Q: The target is a putative bacterial transcriptional regulator: MLIAEVSQKYDITADTLRYYERIGLIPPVNRNASGIRDYTEEDCNWVHFIKCMRNAGLSIEVLVGYVTMFQQGNSTIKARKELLIEQRSQLAEKIKEMQQTLERLDKKICNL

The starting antibody Fv, with each chain numbered sequentially: VH: QVQLQQPGAELVKPGASVKLSCKASGYTFTNYYMHWVKQRPGHGLEWIGEINTKNGNTNYNEKIQKKATLTADKSSSTAFMQLSSLTSEDSAVYYCARSLRGLSFDVWGAGTTVTVSS VL: DILLTQSPAILSVSPGERVSFSCRASQSIDDILHWYQQRTNGSPRLLIKYAKELESGIPSRFSGSGSGTDFTLSINSVESEDIANYYCQQIMHYPVTFGSGTKLEIK

Co-folded model of the target and the binder:
Amino acid sequence: MLIAEVSQKYDITADTLRYYERIGLIPPVNRNASGIRDYTEEDCNWVHFIKCMRNAGLSIEVLVGYVTMFQQGNSTIKARKELLIEQRSQLAEKIKEMQQTLERLDKKICNL
Amino acid sequence: QVQLQQPGAELVKPGASVKLSCKASGYTFTNYYMHWVKQRPGHGLEWIGEINTKNGNTNYNEKIQKKATLTADKSSSTAFMQLSSLTSEDSAVYYCARSLRGLSFDVWGAGTTVTVSS
Amino acid sequence: DILLTQSPAILSVSPGERVSFSCRASQSIDDILHWYQQRTNGSPRLLIKYAKELESGIPSRFSGSGSGTDFTLSINSVESEDIANYYCQQIMHYPVTFGSGTKLEIK
């Protein structure tokens, strides 16, 4: 799958996809005989995963670290789990803060 | 503690060359790119170029007349920029800054003030 | 090259006021825009990365927004220590470019 189709499918500009590969957010994409990027199904799964995690608010630096450790193989499984657990904890804290704000709104509505 | 150490000042004559240093400490030098940024008095920030400290590959701002040569010494954790054929237009503060694989510039040196005087 | 146009050149506000800094890119750079603070006689300091992400150790009164070509840095209650020049930066395309800067002054 060429970069233009990947760009359209995942709603990520071609320039952004090239940048993501440059910084290691997406593993290196193989080039065909003409030197053009040819995304595999696995490459597209990475693109989708990164888009989802960014939309959930995970930082670029955290995700680059995760991809880097994944490429190092099974020796990093524990470190990768610890990283995801830390990110889950940060997300849970944000959810708690949003719930508290929602409760304040409910009280204000109730008192009208 | 992550630091980039730069000498405070360099005084040079027109037409000469100068080699500016940026000594890194507190992190693994070869995991980060080193960038160089020029700032003339009353002007903004101008990117000069970058070096991959692991393999020595460079990328330069081609819009600026190429005056800079970037090198890195892994054994001393020091990046260098040589400026050649200096003129008064090259009088500026020169910063080094690191980035992880082209991410943001999270750590900057204090800058070296280069003065080119007749 | 990507031109980053910052406006205004100078912002003059009273302590405690909200202030916003504008950065406009000559073409889309998605969210790949960073903001730096430079105090007089200081080196640049990273404030905001990827348009919206606050750098560790930066006060929460700073925030960023935007995507594509239009970006904003905001300080919700200006303090005297915020007197500085503010620069936006893109790194998506080579060469790396900075905006011309906005100077923040306190009345």
């Amino acid at each position: 799958m060429l970069i233009a189709e990947v760009s359209q499918k995942y709603d990520i500009t071609a320039d952004t996809l090239r940048y993501y590969e440059r910084i290691g957010l997406i593993p290196p994409v193989n080039r065909n005989a003409s030197g053009i990027r040819d995304y595999t199904e696995e490459d597209c799964n990475w693109v989708h995963f990164i888009k989802c995690m960014r939309n959930a608010g995970l930082s670029i630096e955290v995700l680059v670290g995760y991809v880097t450790m994944f490429q190092q193989g099974n020796s990093t499984i524990k470190a990768r789990k610890e990283l995801l657990i830390e990110q889950r904890s940060q997300l849970a804290e944000k959810i708690k803060e949003m719930q508290q704000t929602l409760e304040r709104l409910d009280k204000k509505i109730c008192n009208l | 503690q992550v630091q980039l150490q730069q000498p405070g000042a360099e005084l040079v004559k027109p037409g000469a060359s100068v080699k500016l240093s940026c000594k890194a400490s507190g992190y693994t030098f070869t995991n980060y790119y080193m960038h160089w940024v020029k700032q003339r008095p009353g002007h903004g920030l101008e990117w000069i170029g970058e070096i991959n400290t692991k393999n020595g590959n460079t990328n330069y701002n081609e819009k600026i007349q190429k005056k800079a040569t970037l090198t890195a010494d892994k054994s001393s954790s020091t990046a260098f920029m040589q400026l050649s054929s200096l003129t008064s237009e090259d009088s500026a503060v020169y910063y080094c800054a690191r980035s992880l694989r082209g991410l943001s510039f999270d750590v900057w040196g204090a800058g070296t003030t280069v003065t080119v005087s007749s | 090259d990507i031109l980053l146009t910052q406006s205004p050149a100078i912002l003059s506000v009273s302590p405690g006021e909200r202030v916003s800094f504008s950065c406009r890119a000559s073409q889309s750079i998605d969210d790949i825009l960073h903001w730096y603070q430079q105090r007089t006689n200081g080196s640049p300091r990273l404030l905001i990365k990827y348009a919206k992400e606050l750098e560790s150790g930066i006060p929460s009164r700073f925030s960023g927004s935007g995507s594509g070509t239009d970006f904003t840095l905001s300080i919700n209650s200006v303090e005297s220590e915020d007197i500085a020049n503010y620069y936006c930066q893109q790194i998506m395309h080579y060469p790396v470019t900075f905006g011309s800067g906005t100077k923040l002054e306190i009345k």

How does it sit?

A: All structures and binding effects here are computed and may be mistaken. Binder residues are labelled heavy or light; the rest are the target's. Heavy CDR-H3 reaches Y19, I23, E61 and T68. Light CDR-L1 meets T16, Y19 and R54, while light CDR-L3 covers D15, T16 and R22. Light CDR-L2 and the adjoining framework face Y19, R54 and the stretch from S59 to E61.

Q: Heavy R101 touches I23 and hydrogen-bonds to T68, heavy L103 lies against I23 and E61, and framework light K49 salt-bridges E61. Is binding worse after heavy R101Y + heavy L103A + light K49Y?

A: Yes, it is predicted to be far worse, with no reliable placement on the target. Losing a salt bridge and shrinking a hydrophobic contact could both hurt, but the substitutions cannot be separated.

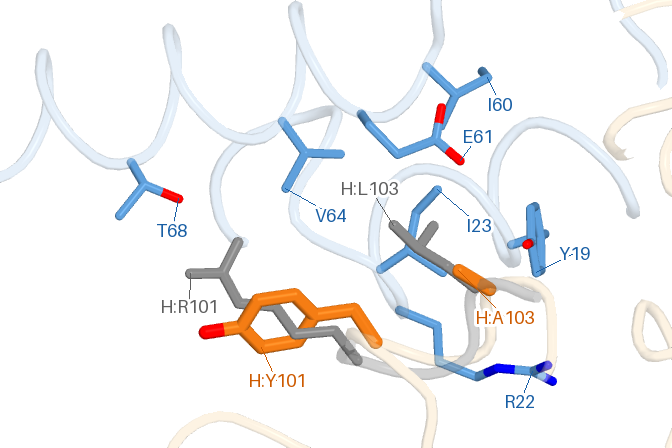
Heavy R101Y + heavy L103A overlaid on the earlier pose near I23, E61 and T68, with old side chains gray, new ones orange and target residues blue. In every panel, a dashed line is a polar contact in that particular model; the text counts only contacts that most of the models share.

Q: In CDR-L3, the backbone of light I91 hydrogen-bonds to R22. Is heavy R101K + light I91N a gain or a loss?

A: Seemingly a wash in the model, so the start remains the running best. Lysine keeps the I23 and T68 contacts, and asparagine keeps the R22 bond, which needs no particular side chain.

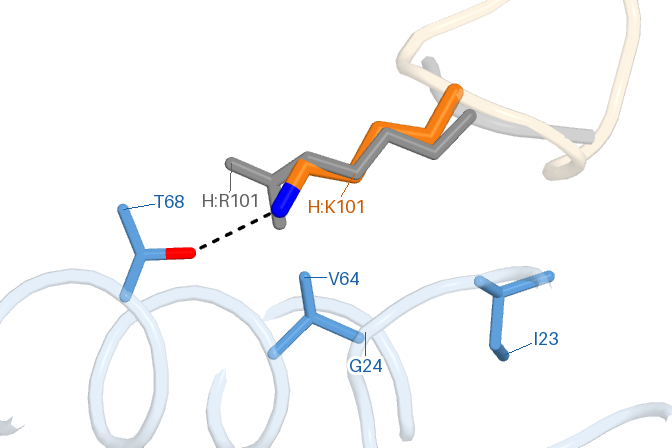
Heavy R101K beside I23 and T68.

Q: The backbone of heavy G102 hydrogen-bonds to Y19. Does heavy G102L + light K49N help or harm?

A: It harms predicted binding greatly, and the docking becomes uncertain. Leucine may crowd a turn that suits glycine, and asparagine cannot salt-bridge E61. Either could be responsible.

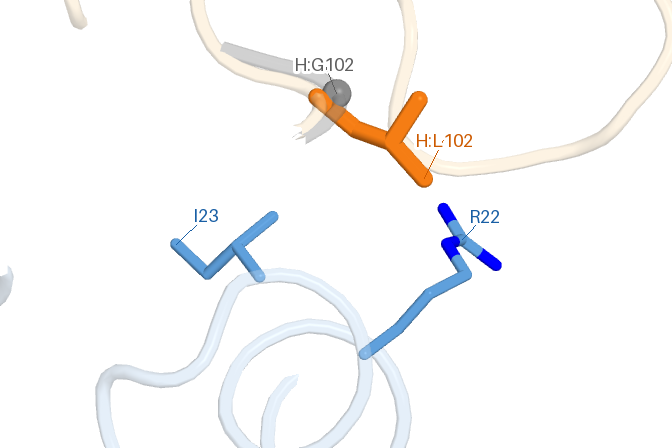
Heavy G102L near R22 and I23.

Q: Heavy M34 in CDR-H1 and light S28 in CDR-L1 make no lasting target contact, while light H93 rests against D15. Does heavy M34I + light S28N + light H93R give a worse binder?

A: No, it is predicted to bind better and becomes the running best. Light R93 salt-bridges D15, light N28 touches T13, and light D30 gains contact and hydrogen bonds with T13. Heavy I34 stays off the target. Charge pairing and a closer CDR-L1 fit are both plausible contributors.

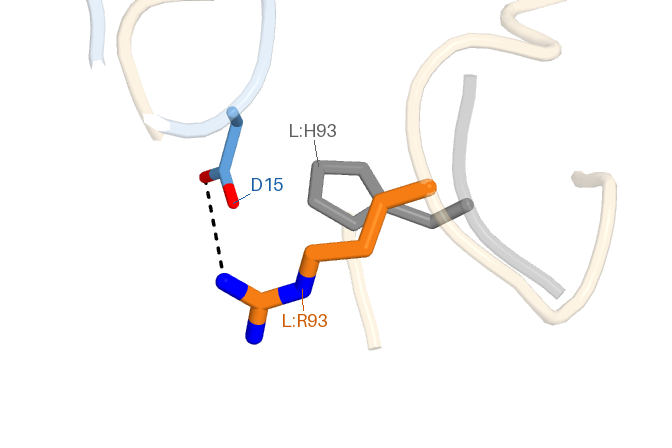
Light H93R beside D15.

Q: Light Y50 hydrogen-bonds to Y19 and nestles against it and I60. Light M92 touches D15 and bonds to R22 through its backbone, and light Y94 leans on R22. Is light Y50M + light M92W + light Y94V a gain or a loss?

A: A large predicted loss, leaving no trustworthy pose. Removing the tyrosine rings or forcing in a bulky tryptophan could each spoil the fit.

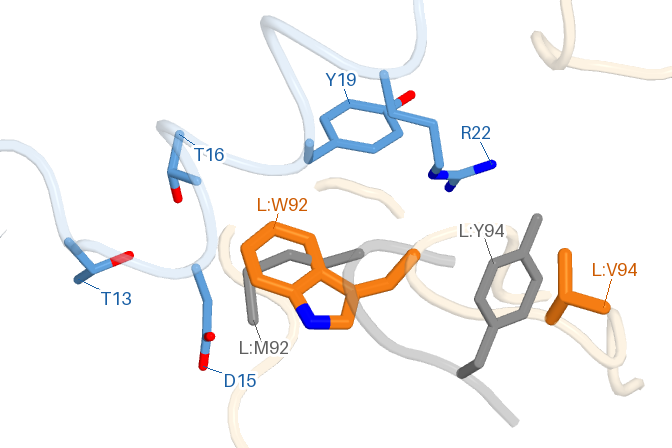
Light M92W + light Y94V near D15, Y19 and R22.

Q: Light E53 in CDR-L2 salt-bridges R54 but sits near the like-charged E61. Tell me plainly whether light E53S helps or harms.

A: Neither, as modelled, so the running best stands. Serine makes no stable contact, and light D30 loses part of its hold on T13. Relief from repulsion may offset the lost bridge.

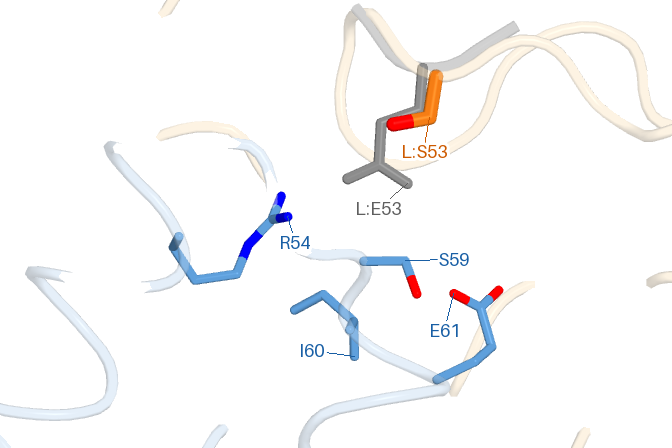
Light E53S near R54 and E61.

Q: Light D30 hydrogen-bonds to T13 and T16, light D31 salt-bridges R54, and light R93 salt-bridges D15. Is binding worse with light D30N + light D31G + light R93F?

A: Yes, it is expected to be worse. Both bridges go, though phenylalanine still touches D15. Light N30 holds T16 but not T13, light I32 leaves T16, and light Y50 leaves Y19. The damage probably reflects this broad loosening.

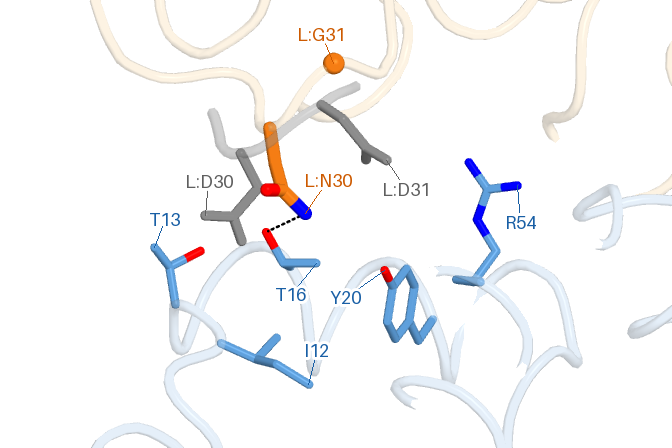
Light D30N + light D31G near T13, T16 and R54.

Q: Light N28 touches T13, and light I91 now rests on Y19 while bonding to R22. Gain or loss for light N28K + light I91W?

A: Seemingly a large loss in the prediction. Lysine still touches T13, and tryptophan keeps the backbone bond but loses Y19. Its ring may be too big there, though it is not tested alone.

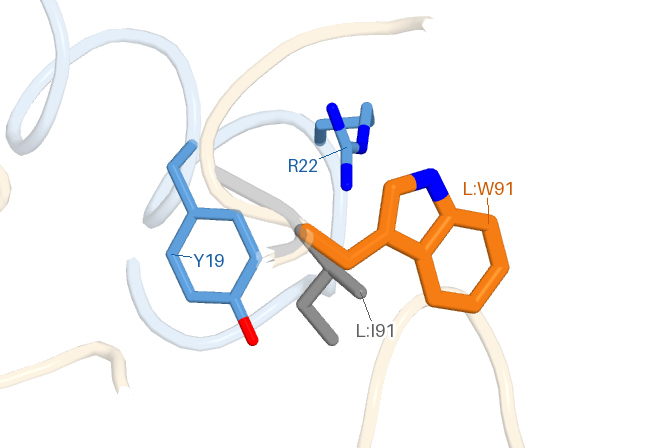
Light I91W beside Y19 and R22.

Q: Light M92 has its D15 contact and backbone bond to R22. Does light M92I help or harm?

A: It helps predicted binding and joins the running best. Isoleucine lies against D15, T16 and Y19, although the R22 bond is not seen and light I32 slips off T16. A compact, branched side chain probably fits this helix face more snugly than flexible methionine.

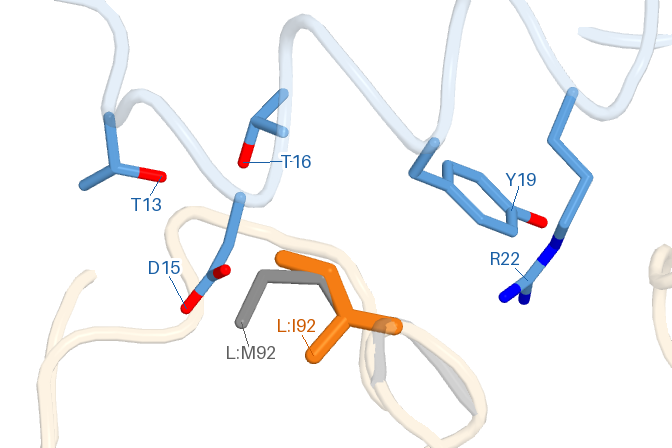
Light M92I beside D15, T16 and Y19.

Q: With light I92 against D15, T16 and Y19, does light I92E make a worse binder?

A: Yes, far worse by prediction, and the complex has no dependable arrangement. Glutamate would put a negative charge beside D15 and remove a hydrophobic contact, which likely explains it.

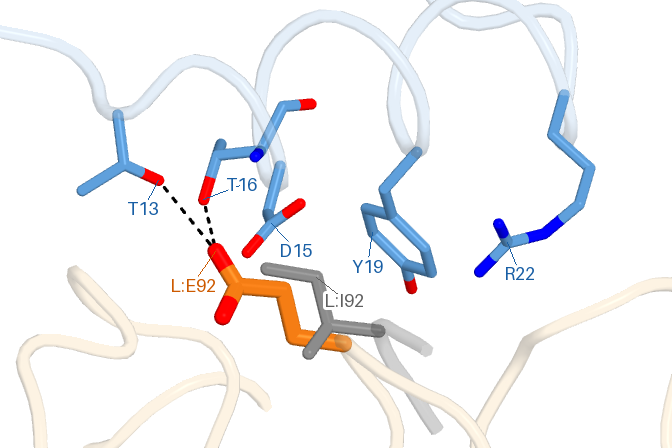
Light I92E near D15, T16 and Y19.

Q: Light E53 bridges R54, brushes S59 and remains near E61. Is light E53Q a gain or a loss?

A: A computed wash, and it is not kept. Glutamine keeps S59 and exchanges the bridge for a hydrogen bond to E61. As with serine, lost attraction and lost repulsion may cancel.

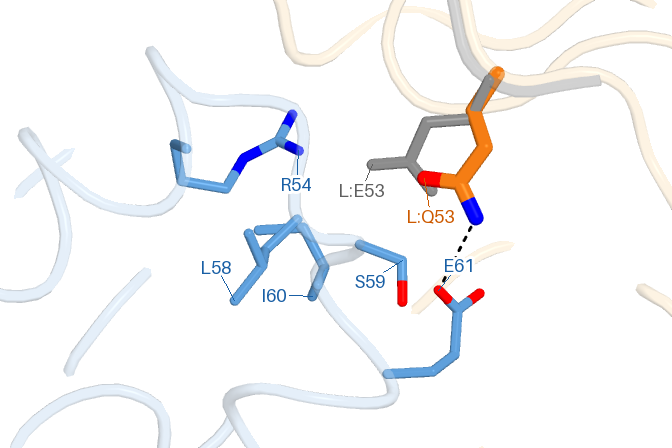
Light E53Q among R54, S59 and E61.

Q: Light D30 bonds to T16 and to T13's side chain and backbone, and light Y94 leans on R22. Does light D30E + light Y94H help or harm?

A: Neither, really, in the model, so the running best is unchanged. Glutamate preserves those bonds and reaches I12, while histidine only grazes R22. Both may be tolerated, or a gain may mask a loss.

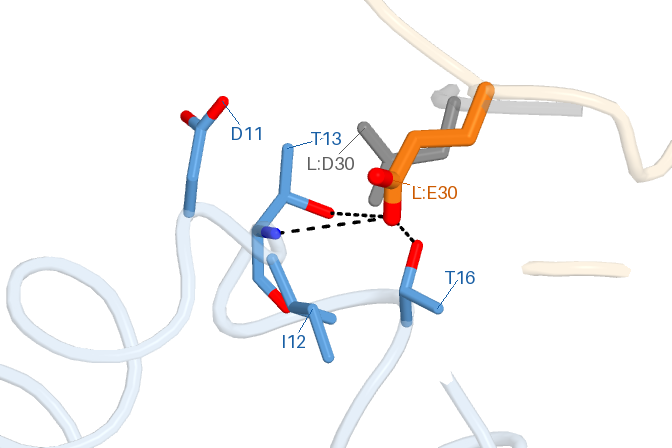
Light D30E beside I12, T13 and T16.

Q: Light I32 and light Y50 both press on Y19, and light Y94 on R22. Is binding worse after light I32E + light Y50W + light Y94Q?

A: Yes, predicted binding falls sharply, and no convincing pose emerges. Charge and extra bulk beside Y19 are plausible causes, but the lost ring at R22 could matter too.

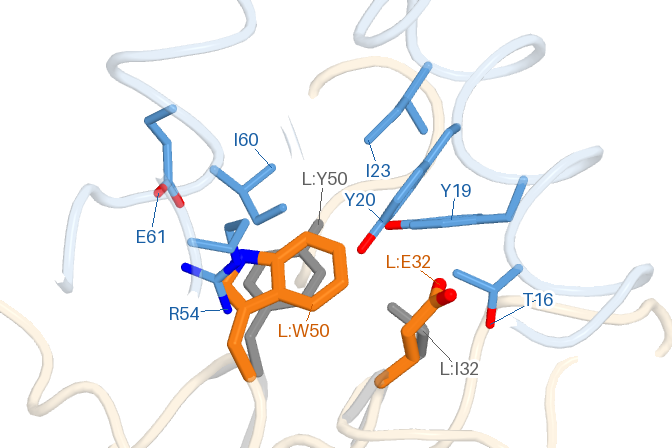
Light Y50W + light I32E overlaid on the earlier pose near Y19, R54 and I60.

Q: Heavy R101 now touches just I23, and light I29 in CDR-L1 grazes T16. Is heavy R101K + light I29L a gain or a loss?

A: Seemingly a gain in the model, making this the running best. Lysine lies along R22 and hydrogen-bonds to its backbone, while leucine still only skims T16. Heavy L103 gains I60 and E61, and light I32 regains T16, though light K49 fits less closely against E61 and light E53 leaves S59. The loops may settle better together. Heavy R101K was part of an earlier wash, so it cannot simply take the credit.

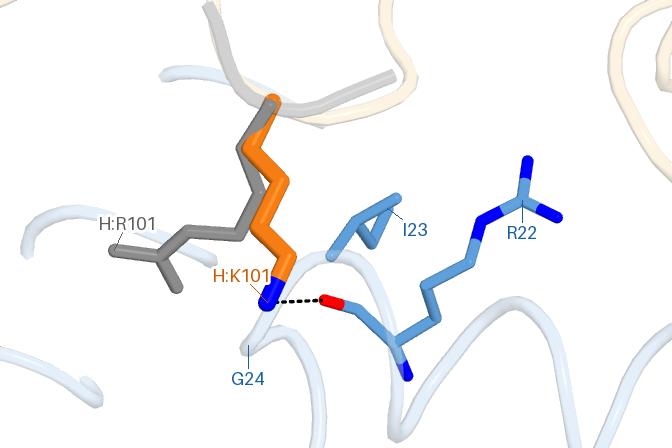
Heavy R101K beside R22 and I23.

Q: Light D30 still hydrogen-bonds to T13 and T16. Does light D30N alone help or harm?

A: It harms predicted binding and is dropped. Asparagine keeps the bonds and shifts its close contact from T13 to T16, so the contacts explain little. A charged carboxylate may accept those bonds more strongly, which would also fit glutamate being tolerated.

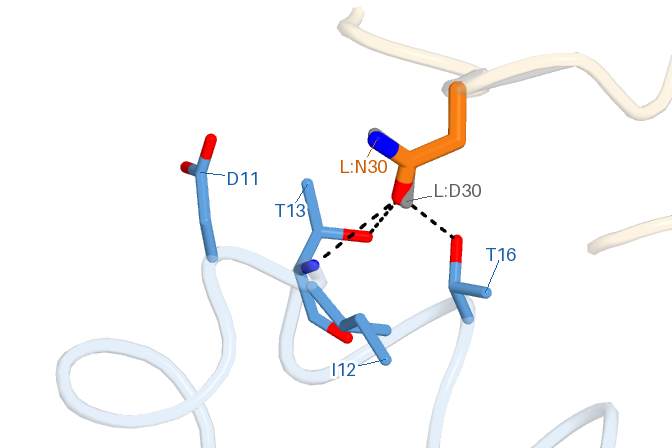
Light D30N beside T13 and T16.

Q: Light N28 touches T13. Is the binder worse with light N28R?

A: No, it is expected to bind about the same, and the running best stays. Arginine also touches T13, while light R93 now lies near the like-charged R18. This tolerance suggests that tryptophan, more than lysine, caused the loss with light N28K + light I91W.

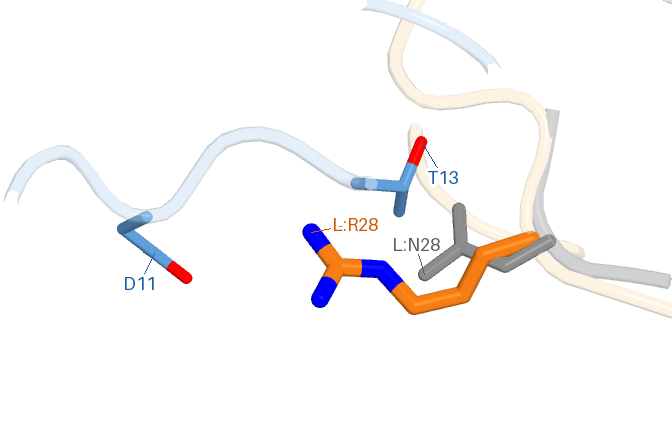
Light N28R near D11 and T13.

Q: Which design comes out best overall?

A: The one carrying heavy M34I + heavy R101K + light S28N + light I29L + light M92I + light H93R. It is predicted to bind far better than the start, with a confidently modelled interface.

Its sequence: VH: QVQLQQPGAELVKPGASVKLSCKASGYTFTNYYIHWVKQRPGHGLEWIGEINTKNGNTNYNEKIQKKATLTADKSSSTAFMQLSSLTSEDSAVYYCARSLKGLSFDVWGAGTTVTVSS VL: DILLTQSPAILSVSPGERVSFSCRASQNLDDILHWYQQRTNGSPRLLIKYAKELESGIPSRFSGSGSGTDFTLSINSVESEDIANYYCQQIIRYPVTFGSGTKLEIK

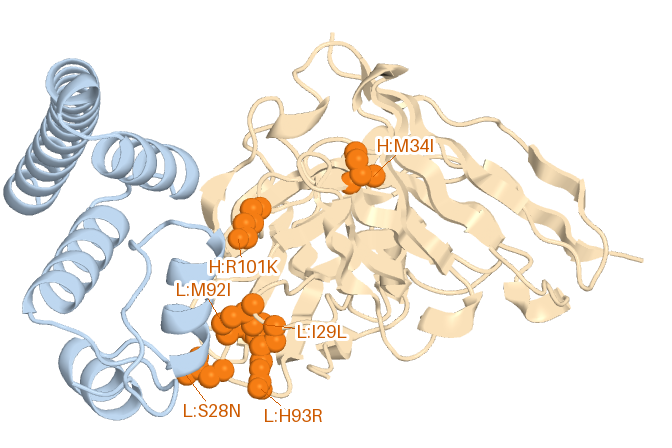
The whole final complex, with the target pale blue, the binder pale orange and side chains that differ from the start as orange spheres.

Q: What does this target want from a binder?

A: The predictions favor hydrophobic contact around T16 and Y19, supplied by light I32, light I91, light Y50 and light I92, with isoleucine at light 92 the clearest single gain. They favor an acid at light 30 for T13 and T16.

The best design also pairs light R93 with D15, light D31 with R54 and light K49 with E61. Heavy K101 and light Y94 meet R22, heavy G102 bonds to Y19, and heavy L103 covers I23, I60 and E61. Support for these choices comes only from combined substitutions. Light 28 and light 53 appear tolerant of other polar side chains.

The predictions argue against glutamate at light 92 and asparagine at light 30. Less certainly, they disfavor tryptophan at light 50, 91 or 92, charge at light 32, bulk at heavy 102, and giving up the salt bridge to E61.